Mutating an antibody Fv against a bacterial HPr domain-containing protein

Target sequence: MVIIRSFEITNRLGIHARVAAKLVETANRFKAEVSLEKDGVEVNGRSILSILALYCPQGSRLTICTEGVDAQEAMAALASLIAEKFGET

Starting Fv, numbered sequentially along each chain: VH: QVQLVQSGAEVKKPGASVKVSCKASGYTFTKYNIHWVRQAPGQGLEWIGYINPKRDKTYYNQKFKNRVTMTRDTSTSTAYMELSRLRSEDTAVYYCAREYYERGRSVNALDIWGQGTTLTVSS VL: DIQMTQSPSSLSASVGDRVTITCKASQSIKYDDTNILNWYQQKPGKAPKLLIYAADVLQSGVPSRFSGSGSGTDFTLTISPVQAEDFATYYCQQMLKDPYTFGAGTKLELK

Predicted structure:
């Protein structure tokens, strides 16, 4: 199953190193393929450096794609992490 | 004129292998997953698996996992399905089908189908 | 595996009739607020044609006499009024969990 969702990044600091590490840690809990996309650039959702290279300040639109047997569970976990602003303000 | 055009009919003996091609045209090949579905004579539809042509990633129905290989050639916009150790019950029409995307999002449906490839496996 | 049970296996109708075909999944095929249920039409010697996706969304170019409904496990395809070109076999399919399974089909025949 392929699931694609877009999110607004609403935490004040955007996607910095701590947030990228949380995204990778969450993605690593699942077997599904995880990719992130911004402004037509797609990166591996399991690489902290690749995620940082996207450059996602507050207000950015981030698209996440999950694909595989646990794609639903992976997307739910990543969506929750974003909805909680990565535990930040 | 989005279309999928498949290779011609095949006649095989039990134990042989077959490789079916599916050439895409009228759209960007790497943006859409390609599924393979078969239909035995007088029977319903059976999902075999799919390939993500951008990532070269395959997802197989466990029933076929040890006998099926799906590949693609992005330079020719062509997907392939190879089925090995053929049995008489593999006699069917084999379809390739494109996964439907609306505004960059999969709707988890198959919108464009190839014309089908008839495989006959007889001893 | 999610089993898809269609009924009836066949039915006869006249042009102008209203027909209803049902499809039942062995477990819920709803993800978030979307039912991952497709309907296809197949005529003899032809590939299947997508009619409806997400249980109730009509594919582009499909006549409005086709409609889909249902949620969770119980789904319905309705054709009203039936036209001469609608005599075919109809399949439901779930694409929530692999293997992506089809119903056994419903053959709609001219009375």
């Amino acid at each position: 199953m392929v699931i694609i969702r877009s999110f607004e990044i609403t935490n004040r600091l955007g996607i910095h190193a701590r947030v990228a590490a949380k995204l990778v840690e969450t993605a690593n809990r699942f077997k599904a393929e995880v990719s992130l996309e911004k402004d037509g650039v797609e990166v591996n959702g399991r690489s902290i450096l690749s995620i940082l290279a996207l450059y996602c300040p507050q207000g950015s639109r981030l698209t996440i794609c999950t694909e595989g047997v646990d794609a639903q569970e992976a997307m739910a976990a990543l969506a929750s992490l974003i909805a909680e602003k990565f535990g930040e303000t | 004129q989005v279309q999928l055009v498949q290779s011609g009919a095949e006649v095989k003996k039990p134990g042989a292998s077959v490789k079916v091609s599916c050439k895409a045209s009228g759209y960007t090949f790497t943006k859409y997953n390609i599924h393979w579905v078969r239909q035995a004579p007088g029977q319903g539809l059976e999902w075999i698996g799919y390939i993500n042509p951008k990532r070269d990633k395959t997802y197989y129905n466990q029933k076929f996992k040890n006998r099926v290989t799906m590949t693609r050639d992005t330079s020719t916009s062509t997907a392939y399905m190879e089925l090995s150790r053929l049995r008489s019950e593999d006699t069917a029409v084999y379809y390739c089908a494109r996964e439907y995307y609306e505004r960059g999002r999969s709707v988890n449906a198959l919108d464009i189908w190839g014309q089908g490839t008839t495989l006959t496996v007889s001893s | 595996d999610i089993q898809m049970t269609q009924s009836p296996s066949s039915l006869s109708a006249s042009v102008g009739d209203r027909v209803t075909i049902t499809c039942k999944a062995s477990q819920s095929i709803k993800y978030d607020d979307t039912n991952i249920l497709n309907w296809y039409q197949q005529k003899p010697g032809k590939a299947p044609k997508l009619l409806i996706y997400a249980a109730d969304v009509l594919q582009s170019g499909v006549p409005s006499r086709f409609s889909g409904s249902g949620s969770g496990t119980d789904f319905t395809l309705t054709i009203s009024p039936v036209q001469a070109e609608d005599f075919a076999t109809y399949y439901c399919q779930q694409m929530l969990k692999d293997p992506y399974t089809f119903g056994a089909g419903t053959k709609l025949e001219l009375k």

All structures and outcomes here are computed predictions, untested by experiment.

1. What does heavy Y59->N + light Y31->N do to the starting parent? Result: The mutant is predicted to bind far worse. In the parent, heavy Y59 rests against target E67 and G68, and light Y31 against target I3 and Q72. The mutant cannot be placed reliably. Lost aromatic packing is a plausible cause, though the two mutations are not separated here.

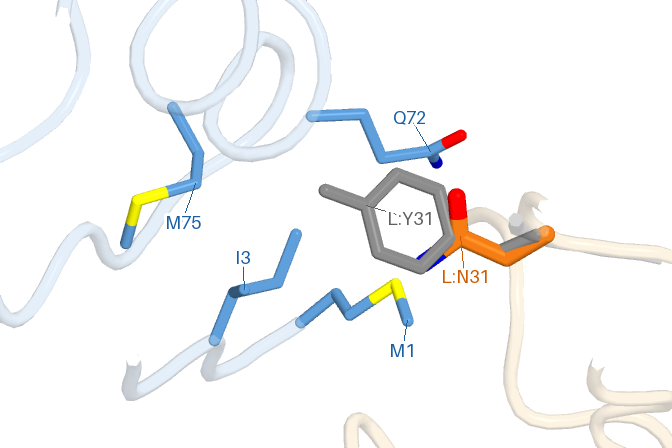
Light Y31->N, overlaid on the parent's pose, near target M1, I3, Q72 and M75, with the old side chain gray, the new orange and the target blue. Here and below, any dashes link polar atoms that lie close in one sampled model; the text goes by what most predictions agree on, which may be fewer bonds.

2. How does light Y31->F fare? Result: It is predicted to be tolerated, with no clear gain, so the parent stays. Phenylalanine keeps the packing against target I3 and Q72 and also reaches M75, suggesting that the hydroxyl is dispensable.

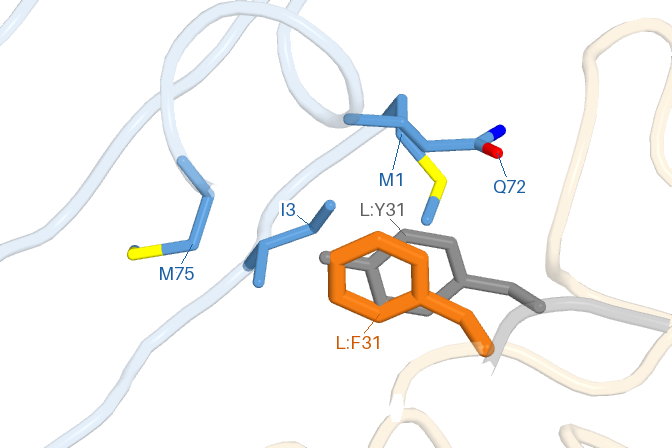
Light Y31->F beside target M1, I3, Q72 and M75.

3. What follows from heavy G104->D, in CDR-H3? Result: It is predicted to boost binding greatly, and the mutant becomes the parent. Glycine only grazes target I4. Aspartate makes a backbone-to-backbone hydrogen bond with I4, lies against target R5 and S6, and hydrogen-bonds to both the backbone and side chain of S6. Nearby, heavy R103 gains packing with target I4, and heavy S106 a hydrogen bond to target R5. Replacing flexible glycine probably helps settle the loop along this strand.

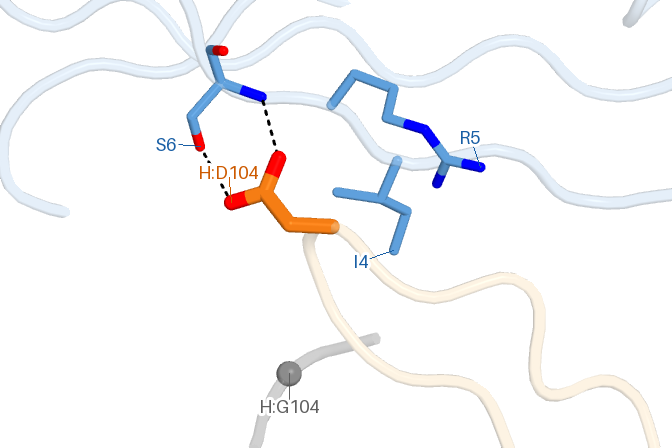
Heavy G104->D, with the old binder overlaid on the new pose, beside target I4, R5 and S6.

4. Does light D98->E, in CDR-L3, make a difference? Result: The mutant underperforms badly in silico and is dropped. Aspartate only brushes target V69, and the mutant has no dependable pose. The contacts do not explain so large a loss.

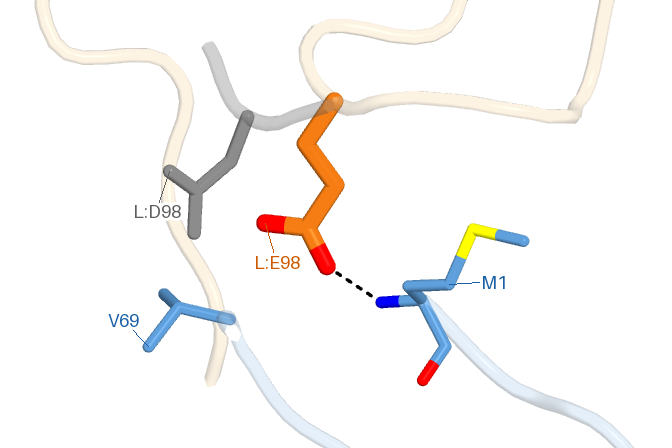
Light D98->E near target M1 and V69.

5. What does heavy Y59->N do alone? Result: It is predicted to be severely damaging, and tyrosine stays. No reliable complex emerges. A small polar amide apparently cannot replace the ring lying over target E67 and G68.

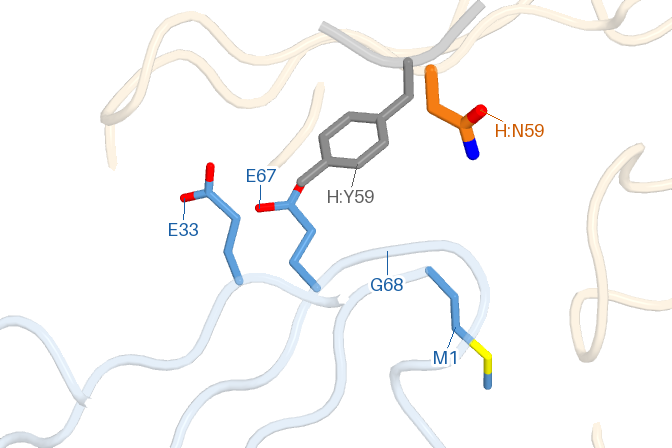
Heavy Y59->N near target E33, E67 and G68.

6. How does heavy E99->H + light L96->Y + light D98->E compare with the parent? Result: It outperforms the parent in silico and replaces it. Heavy H99 packs against target V2, which glutamate hardly reached. Light Y96 keeps the backbone hydrogen bond to target Q72 and adds another bond to it, but gives up packing with target M1. Light E98 makes only glancing contact, and heavy R55 loses its salt bridge to target E67. No mutation can take sole credit, and the set includes one that was damaging alone, so context seems to matter.

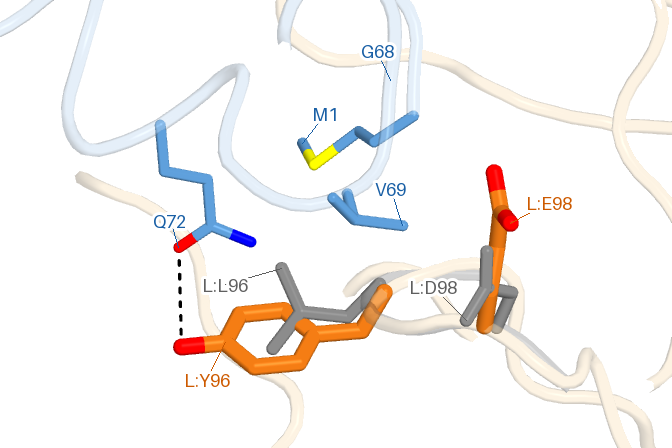
Light L96->Y + light D98->E near target M1, G68, V69 and Q72.

7. What is the effect of light K97->G? Result: It is predicted to diminish binding and is not kept. Neither residue holds a steady target contact, but neighboring light Y96 loses its backbone hydrogen bond to target Q72. Glycine may loosen CDR-L3.

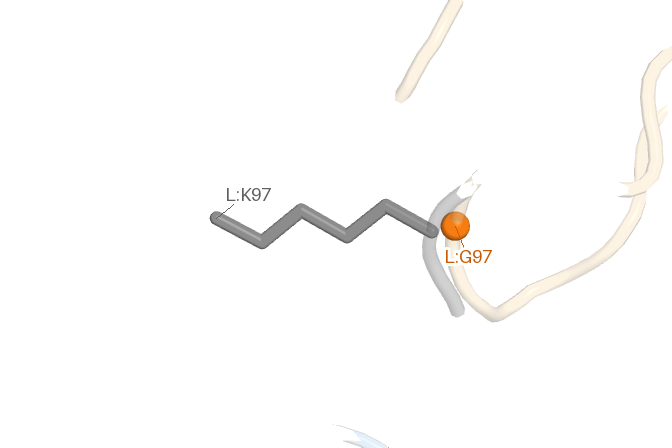
Light K97->G, with no target residue close enough to draw.

8. What happens with heavy R55->E + heavy D104->H + heavy N108->Y? Result: This mutant is predicted to bind much worse, so the parent stands. In the parent, heavy R55 forms salt bridges with target E33 and E42, heavy D104 bonds to target I4 and S6, and heavy N108 bonds to the backbone of target V2. The mutant has no trustworthy pose. Charge repulsion and crowding are both possible causes.

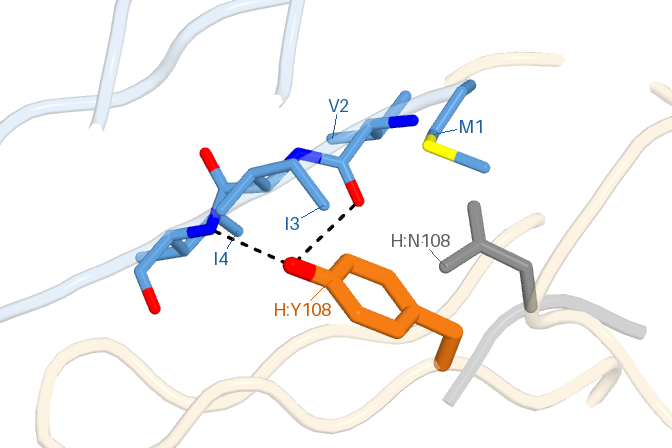
Heavy N108->Y beside target M1, V2, I3 and I4.

9. How does heavy Y32->F, in CDR-H1, perform? Result: It roughly matches the parent in silico and is not adopted. Neither ring engages the target steadily, which probably explains why the hydroxyl matters little.

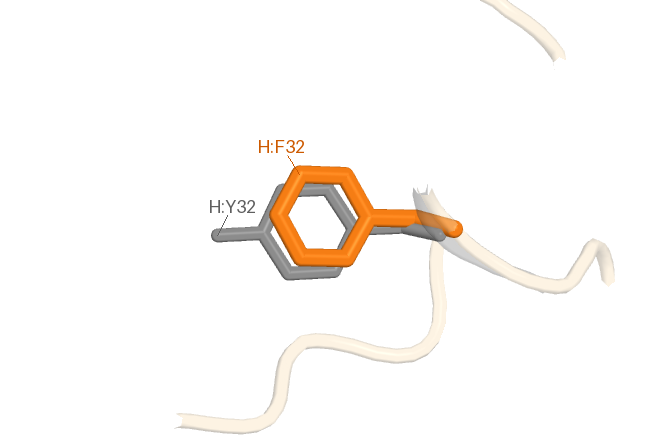
Heavy Y32->F, with no target residue within drawing range.

10. What comes of heavy N52->L + heavy K54->Y + heavy R55->M? Result: The combination is predicted to be highly damaging and is discarded. The parent's heavy N52 hydrogen-bonds to target E67, while heavy K54 and R55 together form salt bridges with target E42 and E33. The mutant's position is uncertain, but uncharged, largely hydrophobic side chains in CDR-H2 seem ill suited to this acidic patch.

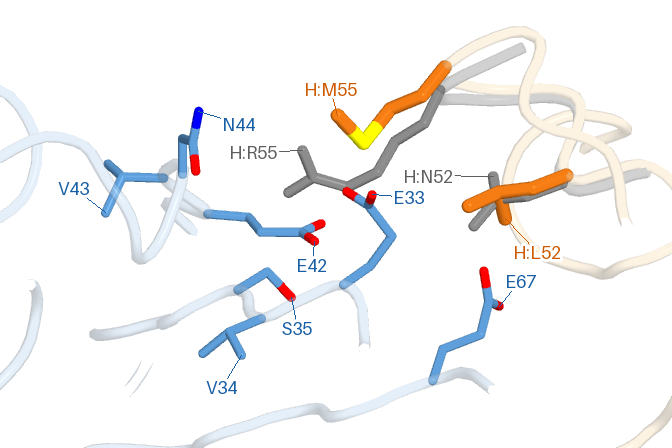
Heavy N52->L + heavy R55->M, overlaid on the parent's pose, near target E33, S35, E42 and E67.

11. What about heavy D104->E + light Y31->L + light E98->H? Result: The mutant underperforms in silico, and the parent stays. Heavy E104 bonds to the side chain of target S6 but lacks the bonds to the I4 and S6 backbone. Light L31 still meets target M1, I3 and Q72, and light H98 packs against target V69. Elsewhere, heavy R103 loses packing with target T63, and light I36 with target M1. The losses may outweigh the gains, but no single mutation can be blamed.

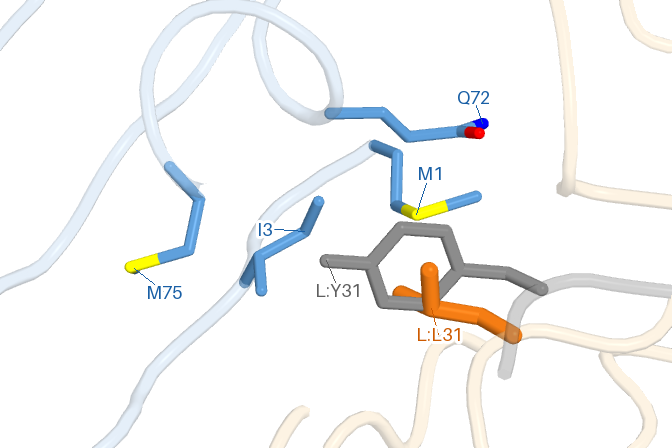
Light Y31->L beside target M1, I3, Q72 and M75.

12. And heavy D104->E by itself? Result: It is predicted to bind about as well as the parent, which is retained. Here glutamate keeps the backbone bonds to target I4 and S6, bonds to the S6 side chain and rests against R5 and S6. Either acid seems to fit, so this mutation alone does not account for the previous loss.

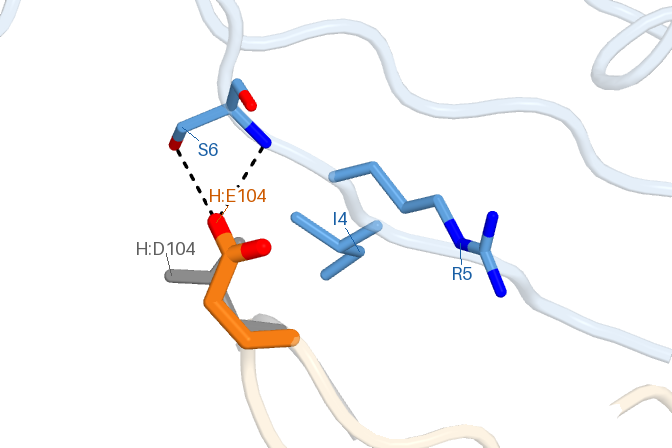
Heavy D104->E beside target I4, R5 and S6.

13. How does heavy K54->I + heavy R55->H + light Y31->I turn out? Result: It is predicted to diminish binding sharply and is set aside. Neither new heavy residue holds the target, so their salt bridges to target E33 and E42 vanish. Light I31 keeps target M1 and Q72 but loses I3, and light Y96 loses its backbone bond to Q72. Lost charge pairing is a likely contributor, though it is not isolated.

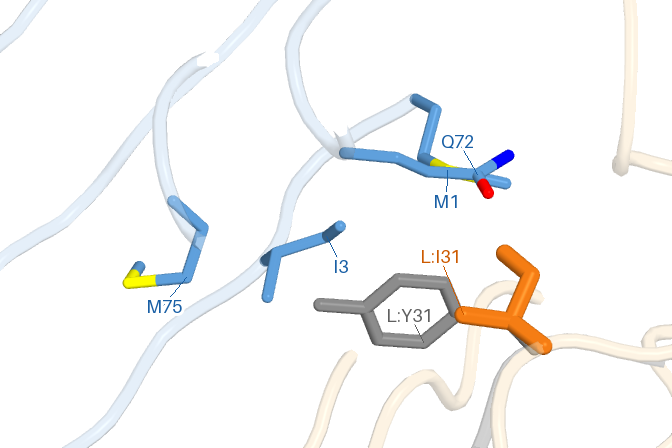
Light Y31->I beside target M1, I3, Q72 and M75.

14. What does heavy N52->D + light E98->Y do? Result: The pair is predicted to be advantageous and is carried forward. Light Y98 packs against target G68 and V69, which glutamate only skimmed, and heavy Y59 trades its hydrogen bond to target E67 for packing with V69. Heavy D52 replaces a hydrogen bond to E67 with a nearby like charge. The new packing may outweigh that repulsion, but neither mutation is tested alone.

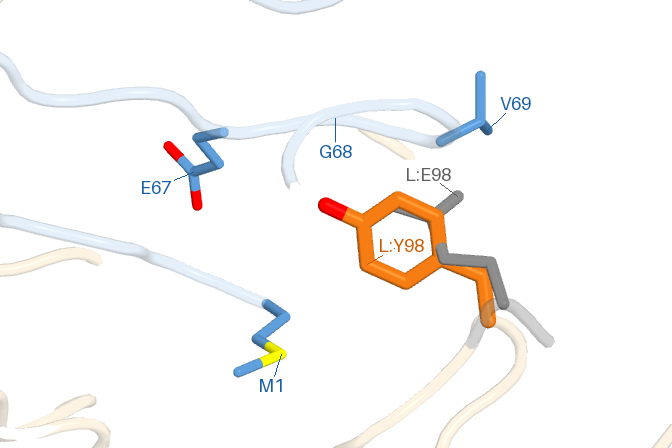
Light E98->Y near target M1, E67, G68 and V69.

15. What is the effect of heavy R55->N + heavy D104->G? Result: The mutant is predicted to bind far worse and is not kept. Heavy R55 hydrogen-bonds to target S35 and pairs with target E42, whereas asparagine merely grazes target E33. Heavy G104 gives up the hydrogen bonds to target I4 and S6. This agrees with mutant 3, though the share due to each mutation is unknown.

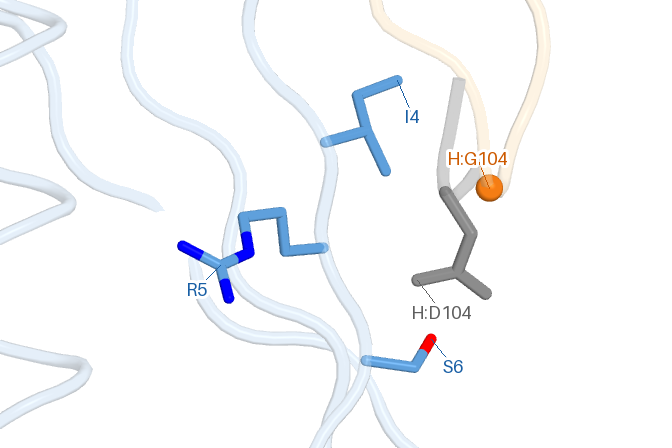
Heavy D104->G beside target I4, R5 and S6.

The best design is mutant 14, carrying heavy N52->D + heavy E99->H + heavy G104->D + light L96->Y + light D98->Y. It is predicted to bind far better than the starting Fv, with a confidently modelled interface.

Its sequence: VH: QVQLVQSGAEVKKPGASVKVSCKASGYTFTKYNIHWVRQAPGQGLEWIGYIDPKRDKTYYNQKFKNRVTMTRDTSTSTAYMELSRLRSEDTAVYYCARHYYERDRSVNALDIWGQGTTLTVSS VL: DIQMTQSPSSLSASVGDRVTITCKASQSIKYDDTNILNWYQQKPGKAPKLLIYAADVLQSGVPSRFSGSGSGTDFTLTISPVQAEDFATYYCQQMYKYPYTFGAGTKLELK

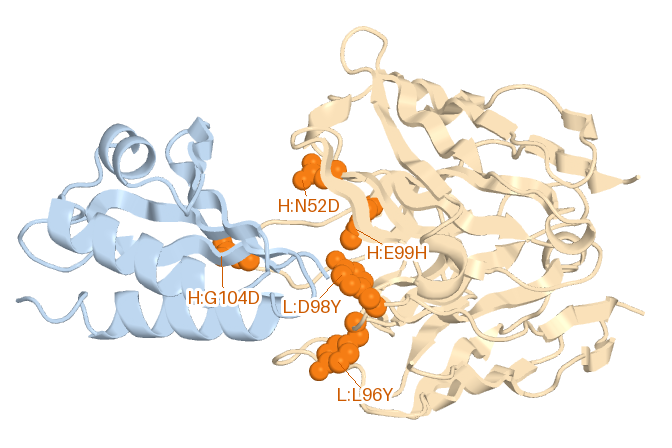
The whole final complex, with the target pale blue, the binder pale orange and side chains that differ from the start as orange spheres.

Against this target, the predictions most clearly favor aspartate or glutamate at heavy 104, hydrogen-bonding along the target strand from I4 to S6. They also favor positive side chains at heavy 54, 55 and 57, facing target E33 and E42, and tyrosine at heavy 59, beside the target's G68 and V69 loop. Heavy N33 and Y50 supply hydrogen bonds to target E67, while heavy N108 and light Y100 bond to the backbone of the target's first two residues.

Tyrosine or phenylalanine suits light 31, against target I3 and Q72. Histidine at heavy 99 and tyrosines at light 96 and 98 pack against target V2, Q72 and V69 respectively, although their support comes only from combined mutations. The predictions argue against glycine at heavy 104 or light 97, asparagine at heavy 59, and combinations that strip positive charge from CDR-H2. Even a conservative change such as light D98->E needs checking in its own context.